User: The target is an HTH LytTR-type domain-containing protein from Eubacteriales, possibly just one domain of it.

Target: MRYTINQINKGEDELILYYKEKNPEVEAVLLFMDKRQRKLIGRKNDETIVFTPEEILYVEKVDNKTFVYTDDNEIQVDMSLYSIELFLDDESYFRCSKSMIINVNKVEKLKSMPSNRIDATLVSGEHIIISRTYASDFRKLLKGERE

Starting nanobody: QVQLQESGGGLVQAGGSLRLSCAASGRTGIFLYMGWYRQAPGKEREFVATISRSGRTDYADSVKGRFTISRDNAKNTVYLQMNSLKPEDTAVYYCAALVGFEGLEPPTYPSDMEYWGQGTQVTVSS

Predicted complex (target, then binder):
């Protein structure tokens, strides 16, 4: 890939990508541009929806499909939970089970439950149960005790 | 160890403004609540304002409409914008933080808070 870097005196900073085919090098640059804009793309009823990480309440994997839940939408995305974790790169998005990620910035209340589980109430009023397997790591995250 | 550090206090004339900041450092986790409390000479520490991690705010009646609390979760920092200051606002202002585990209601009592700063003096002259 050929590139040119110019410093400008006025106007806004700009990045322009010209490409013939999406090869691995082009895909790496597109990923960088998407991360910088911090936008995610999904579908609801065959309509394309663009959303931001800050809009996410939680993410759930159901029948090998990944759904992102916001205040207003249930959005299907073409990303694994692992890929979403890597994109977000932020421990406030906590993997709370094999099939779910919660946005801790959207948690309003926390309550201990029997069997060492945690009930997280989101700002939507929804309850997300953090299972025993994940609860210890979640408590460590909240108290700043994670490595 | 969590350390809270206030800044932005000082001397100001009545009607003036100050902006307080409080940054958390050390082994900080995730605080569901951060807030401001104040203590005037000879009085008990009293509630001023709190803000949840999702941005919900509560204020003491004496400061509503004049003070605004905000926070930056990425910086573990809470702010208090104080406008239309009165001599009655003269106090040491303390930053406080609470993880908020166990389903607590929004905290308003000093005894609800887990971590405290050292305080910053605000003096409002007439």
């Amino acid at each position: 890939m050929r590139y040119t870097i110019n410093q400008i005196n006025k106007g806004e900073d700009e990045l322009i990508l010209y490409y013939k085919e999406k090869n691995p090098e082009v895909e790496a640059v597109l990923l960088f541009m998407d991360k910088r804009q911090r936008k995610l793309i999904g579908r609801k009823n065959d309509e394309t929806i663009v959303f931001t990480p800050e809009e996410i309440l939680y993410v759930e994997k159901v029948d090998n499909k990944t759904f992102v839940y916001t205040d207003d939408n249930e959005i299907q995305v073409d990303m694994s939970l692992y890929s979403i974790e890597l994109f977000l790169d932020d421990e406030s998005y906590f993997r709370c089970s094999k099939s779910m990620i919660i946005n801790v910035n959207k948690v309003e209340k926390l309550k201990s439950m029997p069997s060492n589980r945690i009930d997280a109430t989101l700002v939507s009023g929804e309850h997300i149960i953090i299972s025993r397997t994940y609860a210890s790591d979640f408590r460590k995250l909240l108290k700043g005790e994670r490595e | 160890q969590v350390q809270l550090q206030e800044s932005g206090g000082g001397l100001v004339q009545a009607g003036g403004s100050l902006r307080l900041s409080c940054a958390a450092s050390g082994r900080t986790g995730i605080f569901l609540y951060m807030g401001w409390y104040r203590q005037a000479p000879g009085k008990e520490r009293e509630f001023v304002a709190t803000i949840s991690r999702s941005g919900r705010t509560d204020y003491a009646d004496s400061v509503k409409g004049r003070f605004t609390i905000s926070r930056d979760n990425a910086k573990n920092t809470v702010y208090l914008q104080m406008n239309s200051l009165k001599p009655e606002d003269t106090a040491v202002y303390y930053c406080a933080a609470l993880v908020g585990f166990e389903g607590l209601e929004p905290p308003t009592y000093p005894s609800d808070m887990e971590y405290w700063g050292q305080g910053t003096q605000v003096t409002v002259s007439s």

Where is the site?

Reply: It spans the target's E108–S112 strand, the loop around V104 and the F138–K143 helix. Numbering is sequential along each chain, not an antibody scheme. All structures and binding changes here are computed predictions, not observations.

User: What's the effect of G29->D/R53->L in the binder?

Reply: Strongly negative, as predicted. G29 in CDR1 lies lightly against target L141–G144, and R53 in CDR2 hydrogen-bonds to target N105. The variant has no reliable pose, and neither substitution can be blamed alone. The starting design remains the parent, the best so far on which each step builds.

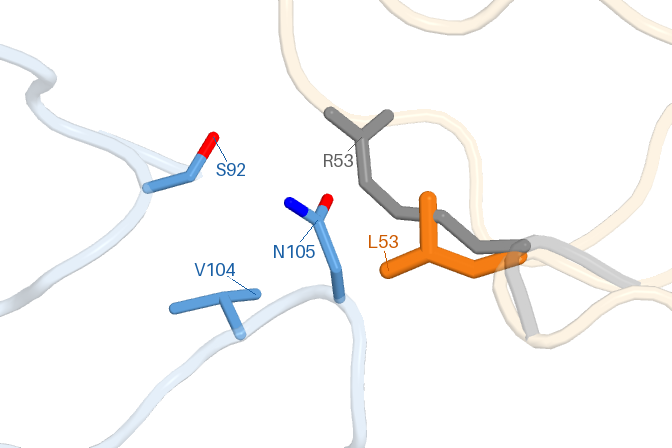
R53->L is overlaid on the parent's pose near target S92, V104 and N105, with the old side chain gray, the new orange and target residues blue. The close-ups each come from a single predicted structure, whose polar contacts are dashed; some don't hold up in repeat predictions, and the text doesn't count them.

User: Would G100->R bind less well than the parent?

Reply: Yes, far less well in the prediction. G100 in CDR3 only grazes target L110, and the variant cannot be placed confidently. A long, charged side chain may suit that hydrophobic neighbor poorly.

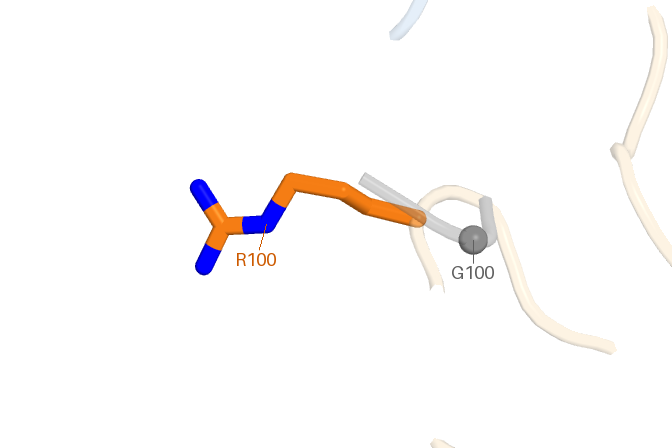
G100->R is overlaid on the parent's pose, with no target residue close enough to draw.

User: Does S54->G still hold on as well?

Reply: No, its predicted hold is weaker. S54 in CDR2 brushes target N105 and V123, and the variant's pose is uncertain. Such light contacts explain little, though glycine may loosen the loop.

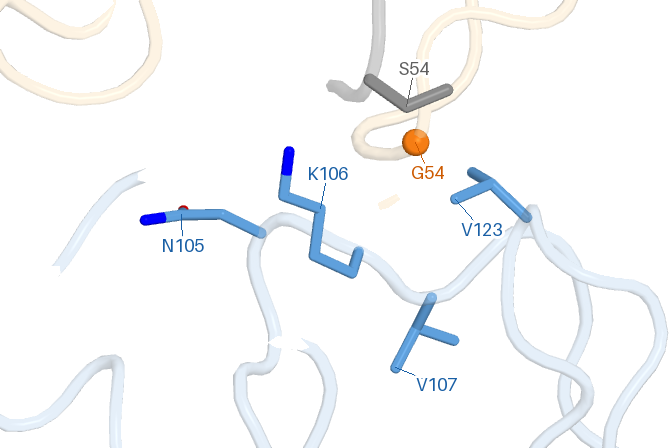
S54->G is shown near target N105, K106, V107 and V123.

User: How does E102->H affect binding?

Reply: The predicted effect is strongly negative. E102 in CDR3 pairs its backbone with target L110 and hydrogen-bonds to target S112. No dependable pose emerges with histidine, which may be unable to replace glutamate along this strand.

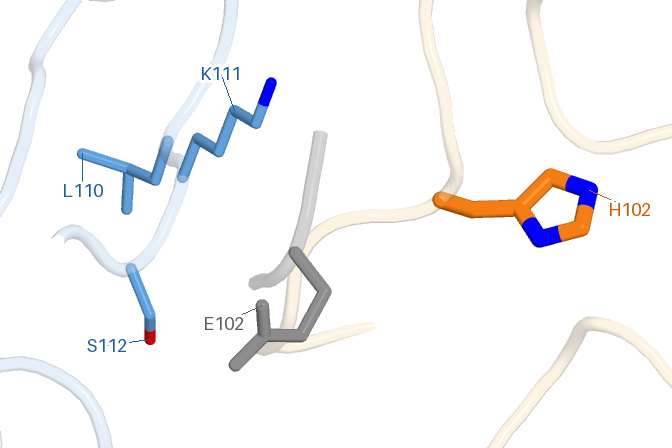
E102->H is overlaid on the parent's pose beside target L110, K111 and S112.

User: Would G103->E weaken binding?

Reply: Yes, a large loss is expected. G103 in CDR3 also makes a backbone hydrogen bond with target L110. The variant has no convincing placement, perhaps because that pairing needs glycine's small size or flexibility.

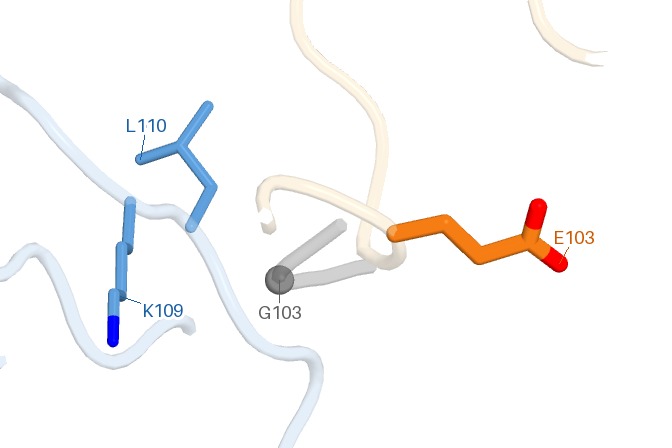
G103->E is shown beside target K109 and L110.

User: Does Y33->F hold on as well as before?

Reply: Yes, about as well, by prediction. Y33 in CDR1 hardly reaches target E108, so its hydroxyl seems dispensable. Phenylalanine makes no lasting contact, and binder F101 leaves target I118. The parent stays unchanged.

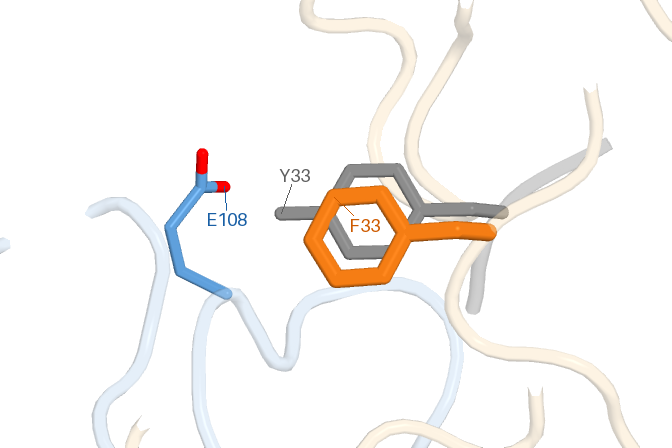
Y33->F is shown near target E108.

User: What's the effect of Y33->L/F101->R?

Reply: Strongly negative in the model. Y33 is peripheral, but F101 in CDR3 rests on target L110, I118 and R139. No reliable pose remains. Charge on this largely hydrophobic patch is a plausible cause, although the substitutions aren't separated.

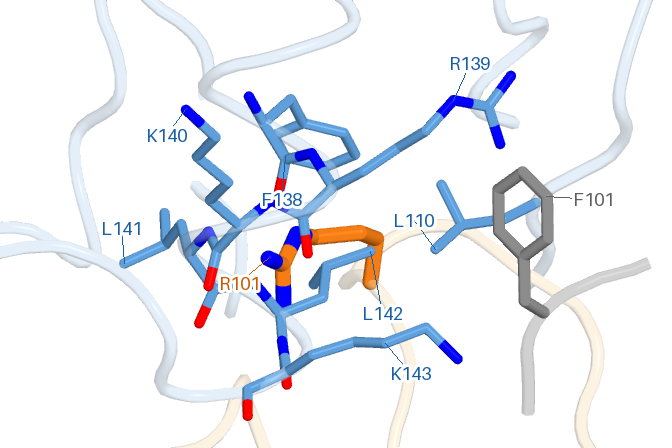
F101->R is overlaid on the parent's pose near target L110 and F138–K143.

User: Would G100->W bind less well?

Reply: No, it is predicted to bind better, and it becomes the parent. Where glycine offered almost nothing, tryptophan lies against target L110, I118, R139 and L142. Binder F101 gives up its packing there and gains a backbone hydrogen bond with target L110. The larger ring probably fills the patch between strand and helix better, without arginine's charge.

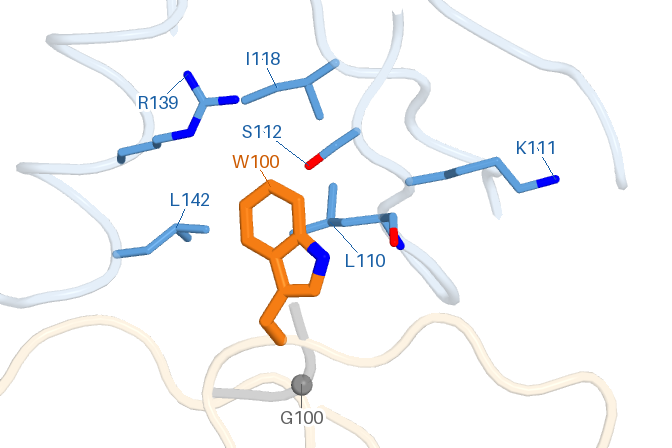
G100->W is shown among target L110, I118, R139 and L142.

User: Does G29->F/W100->F hold on as well as this parent?

Reply: No, its modelled hold is weaker. Binder F29 gains packing against target K143, but F100 misses target I118, and binder I30 loses target V104. The smaller ring, a disturbed CDR1 or both could be responsible.

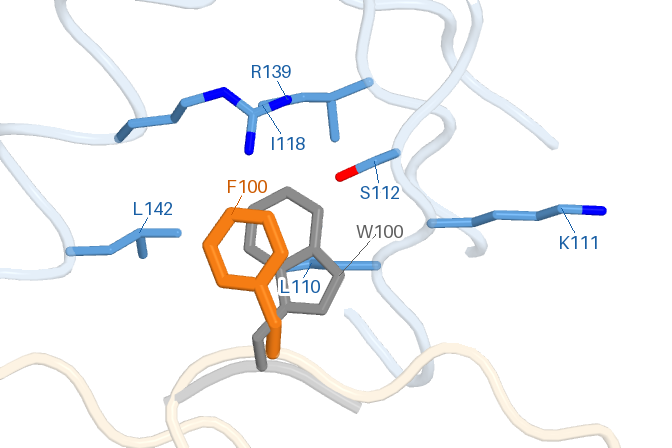
W100->F is shown among target L110, I118, R139 and L142.

User: What does G29->E/R53->Y do to binding?

Reply: The computed effect is strongly negative, with no trustworthy pose. As in the first step, an acid replaces the glycine beside the target's helix end while the arginine bonded to target N105 is removed. Their separate effects are unknown.

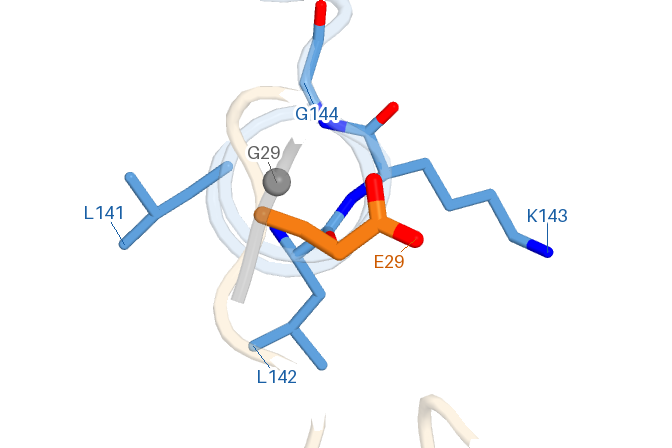
G29->E is overlaid on the parent's pose beside target L141–G144.

User: Would R27->F/L104->P bind less well than the parent?

Reply: No, better binding is predicted, and both substitutions carry forward. In CDR1, R27's contacts with target G144, E145 and E147 give way to F27 packing against target K143, while binder T28 takes over hydrogen bonding to the G144 backbone. In CDR3, L104 only skims target K109, whereas P104 hydrogen-bonds to it through its own backbone. Proline may steady the loop, but either substitution could supply the gain.

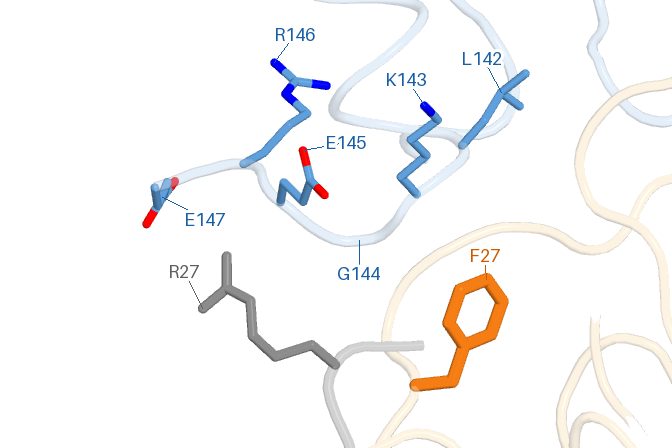
R27->F is shown beside target L142–E147.

User: Does R53->I still hold on as well?

Reply: Yes, and even better in the prediction, making it the new parent. Isoleucine loses arginine's hydrogen bond to target N105 and sits lightly by target V104, N105 and V107. Binder framework residue N73 now bonds to N105, and binder I30 reaches target S92. The benefit may come from letting these neighbors settle.

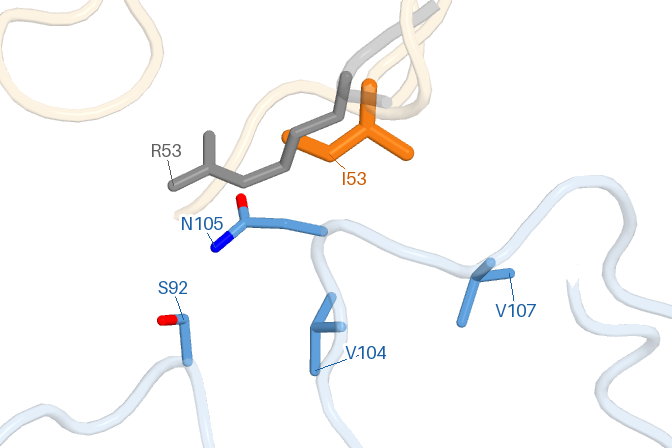
R53->I is shown near target S92, V104, N105 and V107.

User: What's the effect of I53->P?

Reply: Negative, as modelled. Proline sits more closely against target N105, and hydrogen bonds to target E108 appear elsewhere. However, binder I30, V99 and W100 lose packing against target L142, K143 and F138, respectively. The lost helix contacts seem to outweigh the gains.

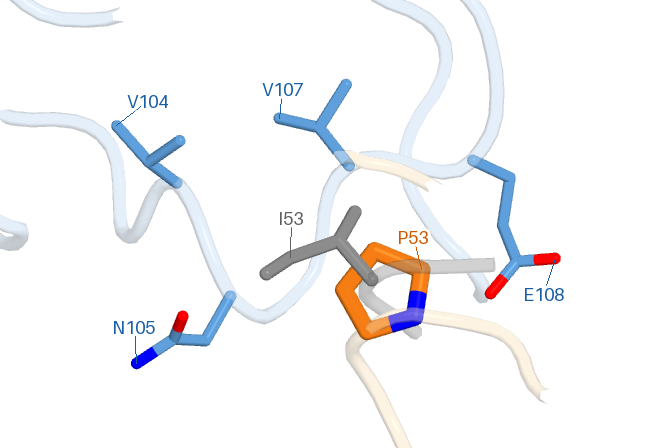
I53->P is shown near target V104, N105, V107 and E108.

User: Would W100->D bind less well?

Reply: Yes, far less well by prediction, with no credible pose. The parent's tryptophan covers target L110, I118, F138, R139 and L142. Aspartate is probably too short and too costly to bury there, even with R139 nearby.

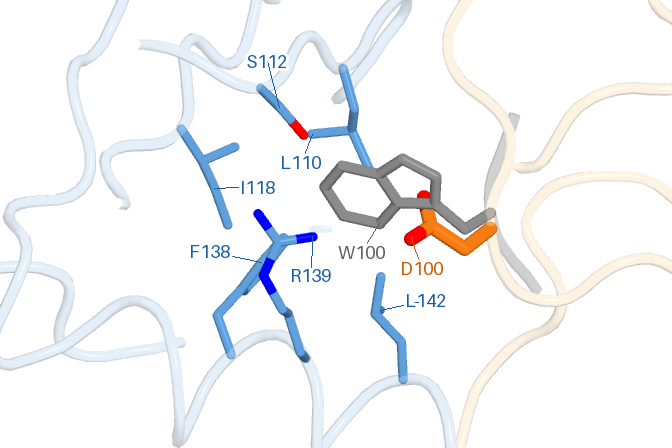
W100->D is overlaid on the parent's pose among target L110, I118, F138, R139 and L142.

User: Does R56->M keep the same hold?

Reply: No, it is expected to hold less well. R56 in CDR2 forms a salt bridge with target E108, which methionine scarcely contacts. That suggests the charge matters, beyond simply having a long side chain.

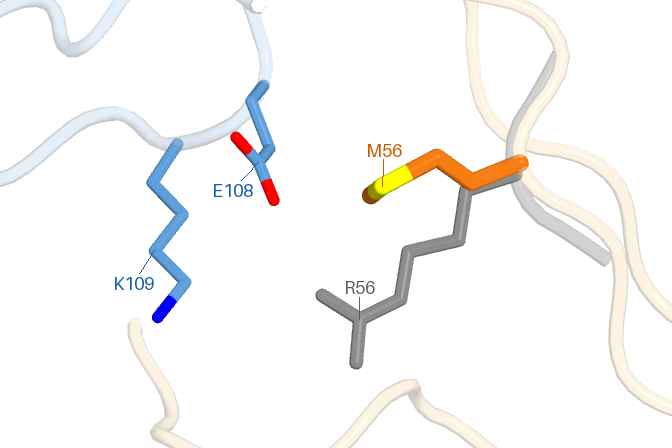
R56->M is shown beside target E108 and K109.

User: How does F27->D/L32->M affect binding?

Reply: The prediction is strongly negative. Binder D27 loses the ring's packing against target K143, and binder T28 loses its bond to target G144. In CDR1, M32 still meets target L110 as leucine does. That points toward the aspartate, without isolating it.

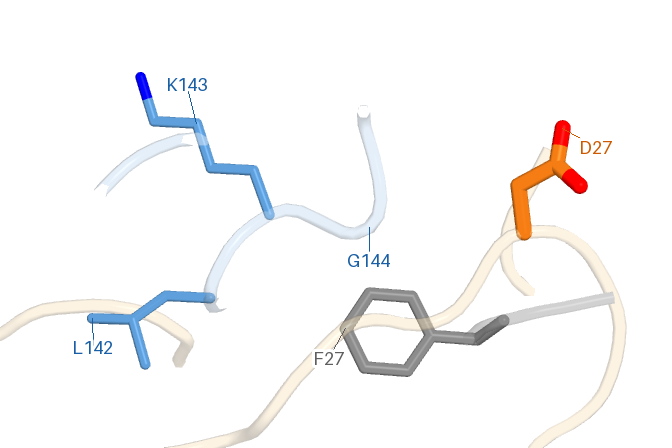
F27->D is shown beside target L142, K143 and G144.

User: Would G29->P bind less well than the parent?

Reply: Yes, much less well in the model. Proline presses against target K143, which glycine only brushes, but binder F27, T28 and I30 lose contacts with target K143, G144 and S92, respectively. Its rigid backbone probably reshapes CDR1.

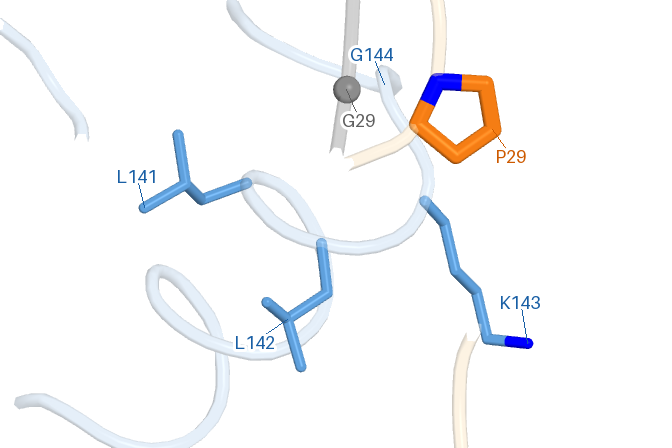
G29->P is shown beside target L141–G144.

User: Which design is best overall?

Reply: The one carrying R27->F/R53->I/G100->W/L104->P. It is predicted to bind far better than the start, with a confidently modelled interface.

Final sequence: QVQLQESGGGLVQAGGSLRLSCAASGFTGIFLYMGWYRQAPGKEREFVATISISGRTDYADSVKGRFTISRDNAKNTVYLQMNSLKPEDTAVYYCAALVWFEGPEPPTYPSDMEYWGQGTQVTVSS

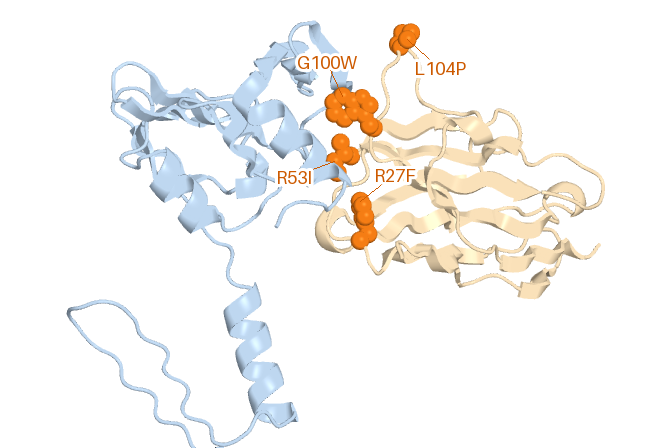
The final complex shows the target in pale blue and the binder in pale orange, with side chains that differ from the start as orange spheres.

User: What does this target want from a binder?

Reply: The predictions favor tryptophan at binder position 100, covering the target patch of L110, I118, F138, R139 and L142. Around it they favor hydrophobic binder residues: F27 against target K143, I30 and V99 against target L142, and L32 against target L110. Isoleucine is preferred to arginine or proline at binder position 53, while F27 and P104 are supported as a pair.

The favored polar links join binder E102 to target S112, binder R56 to target E108, binder T28 to target G144 and binder N73 to target N105. In the binder, the predictions favor keeping G29, S54 and G103, and avoiding charge at 100, histidine at 102, loss of the positive charge at 56, and proline at 29 or 53.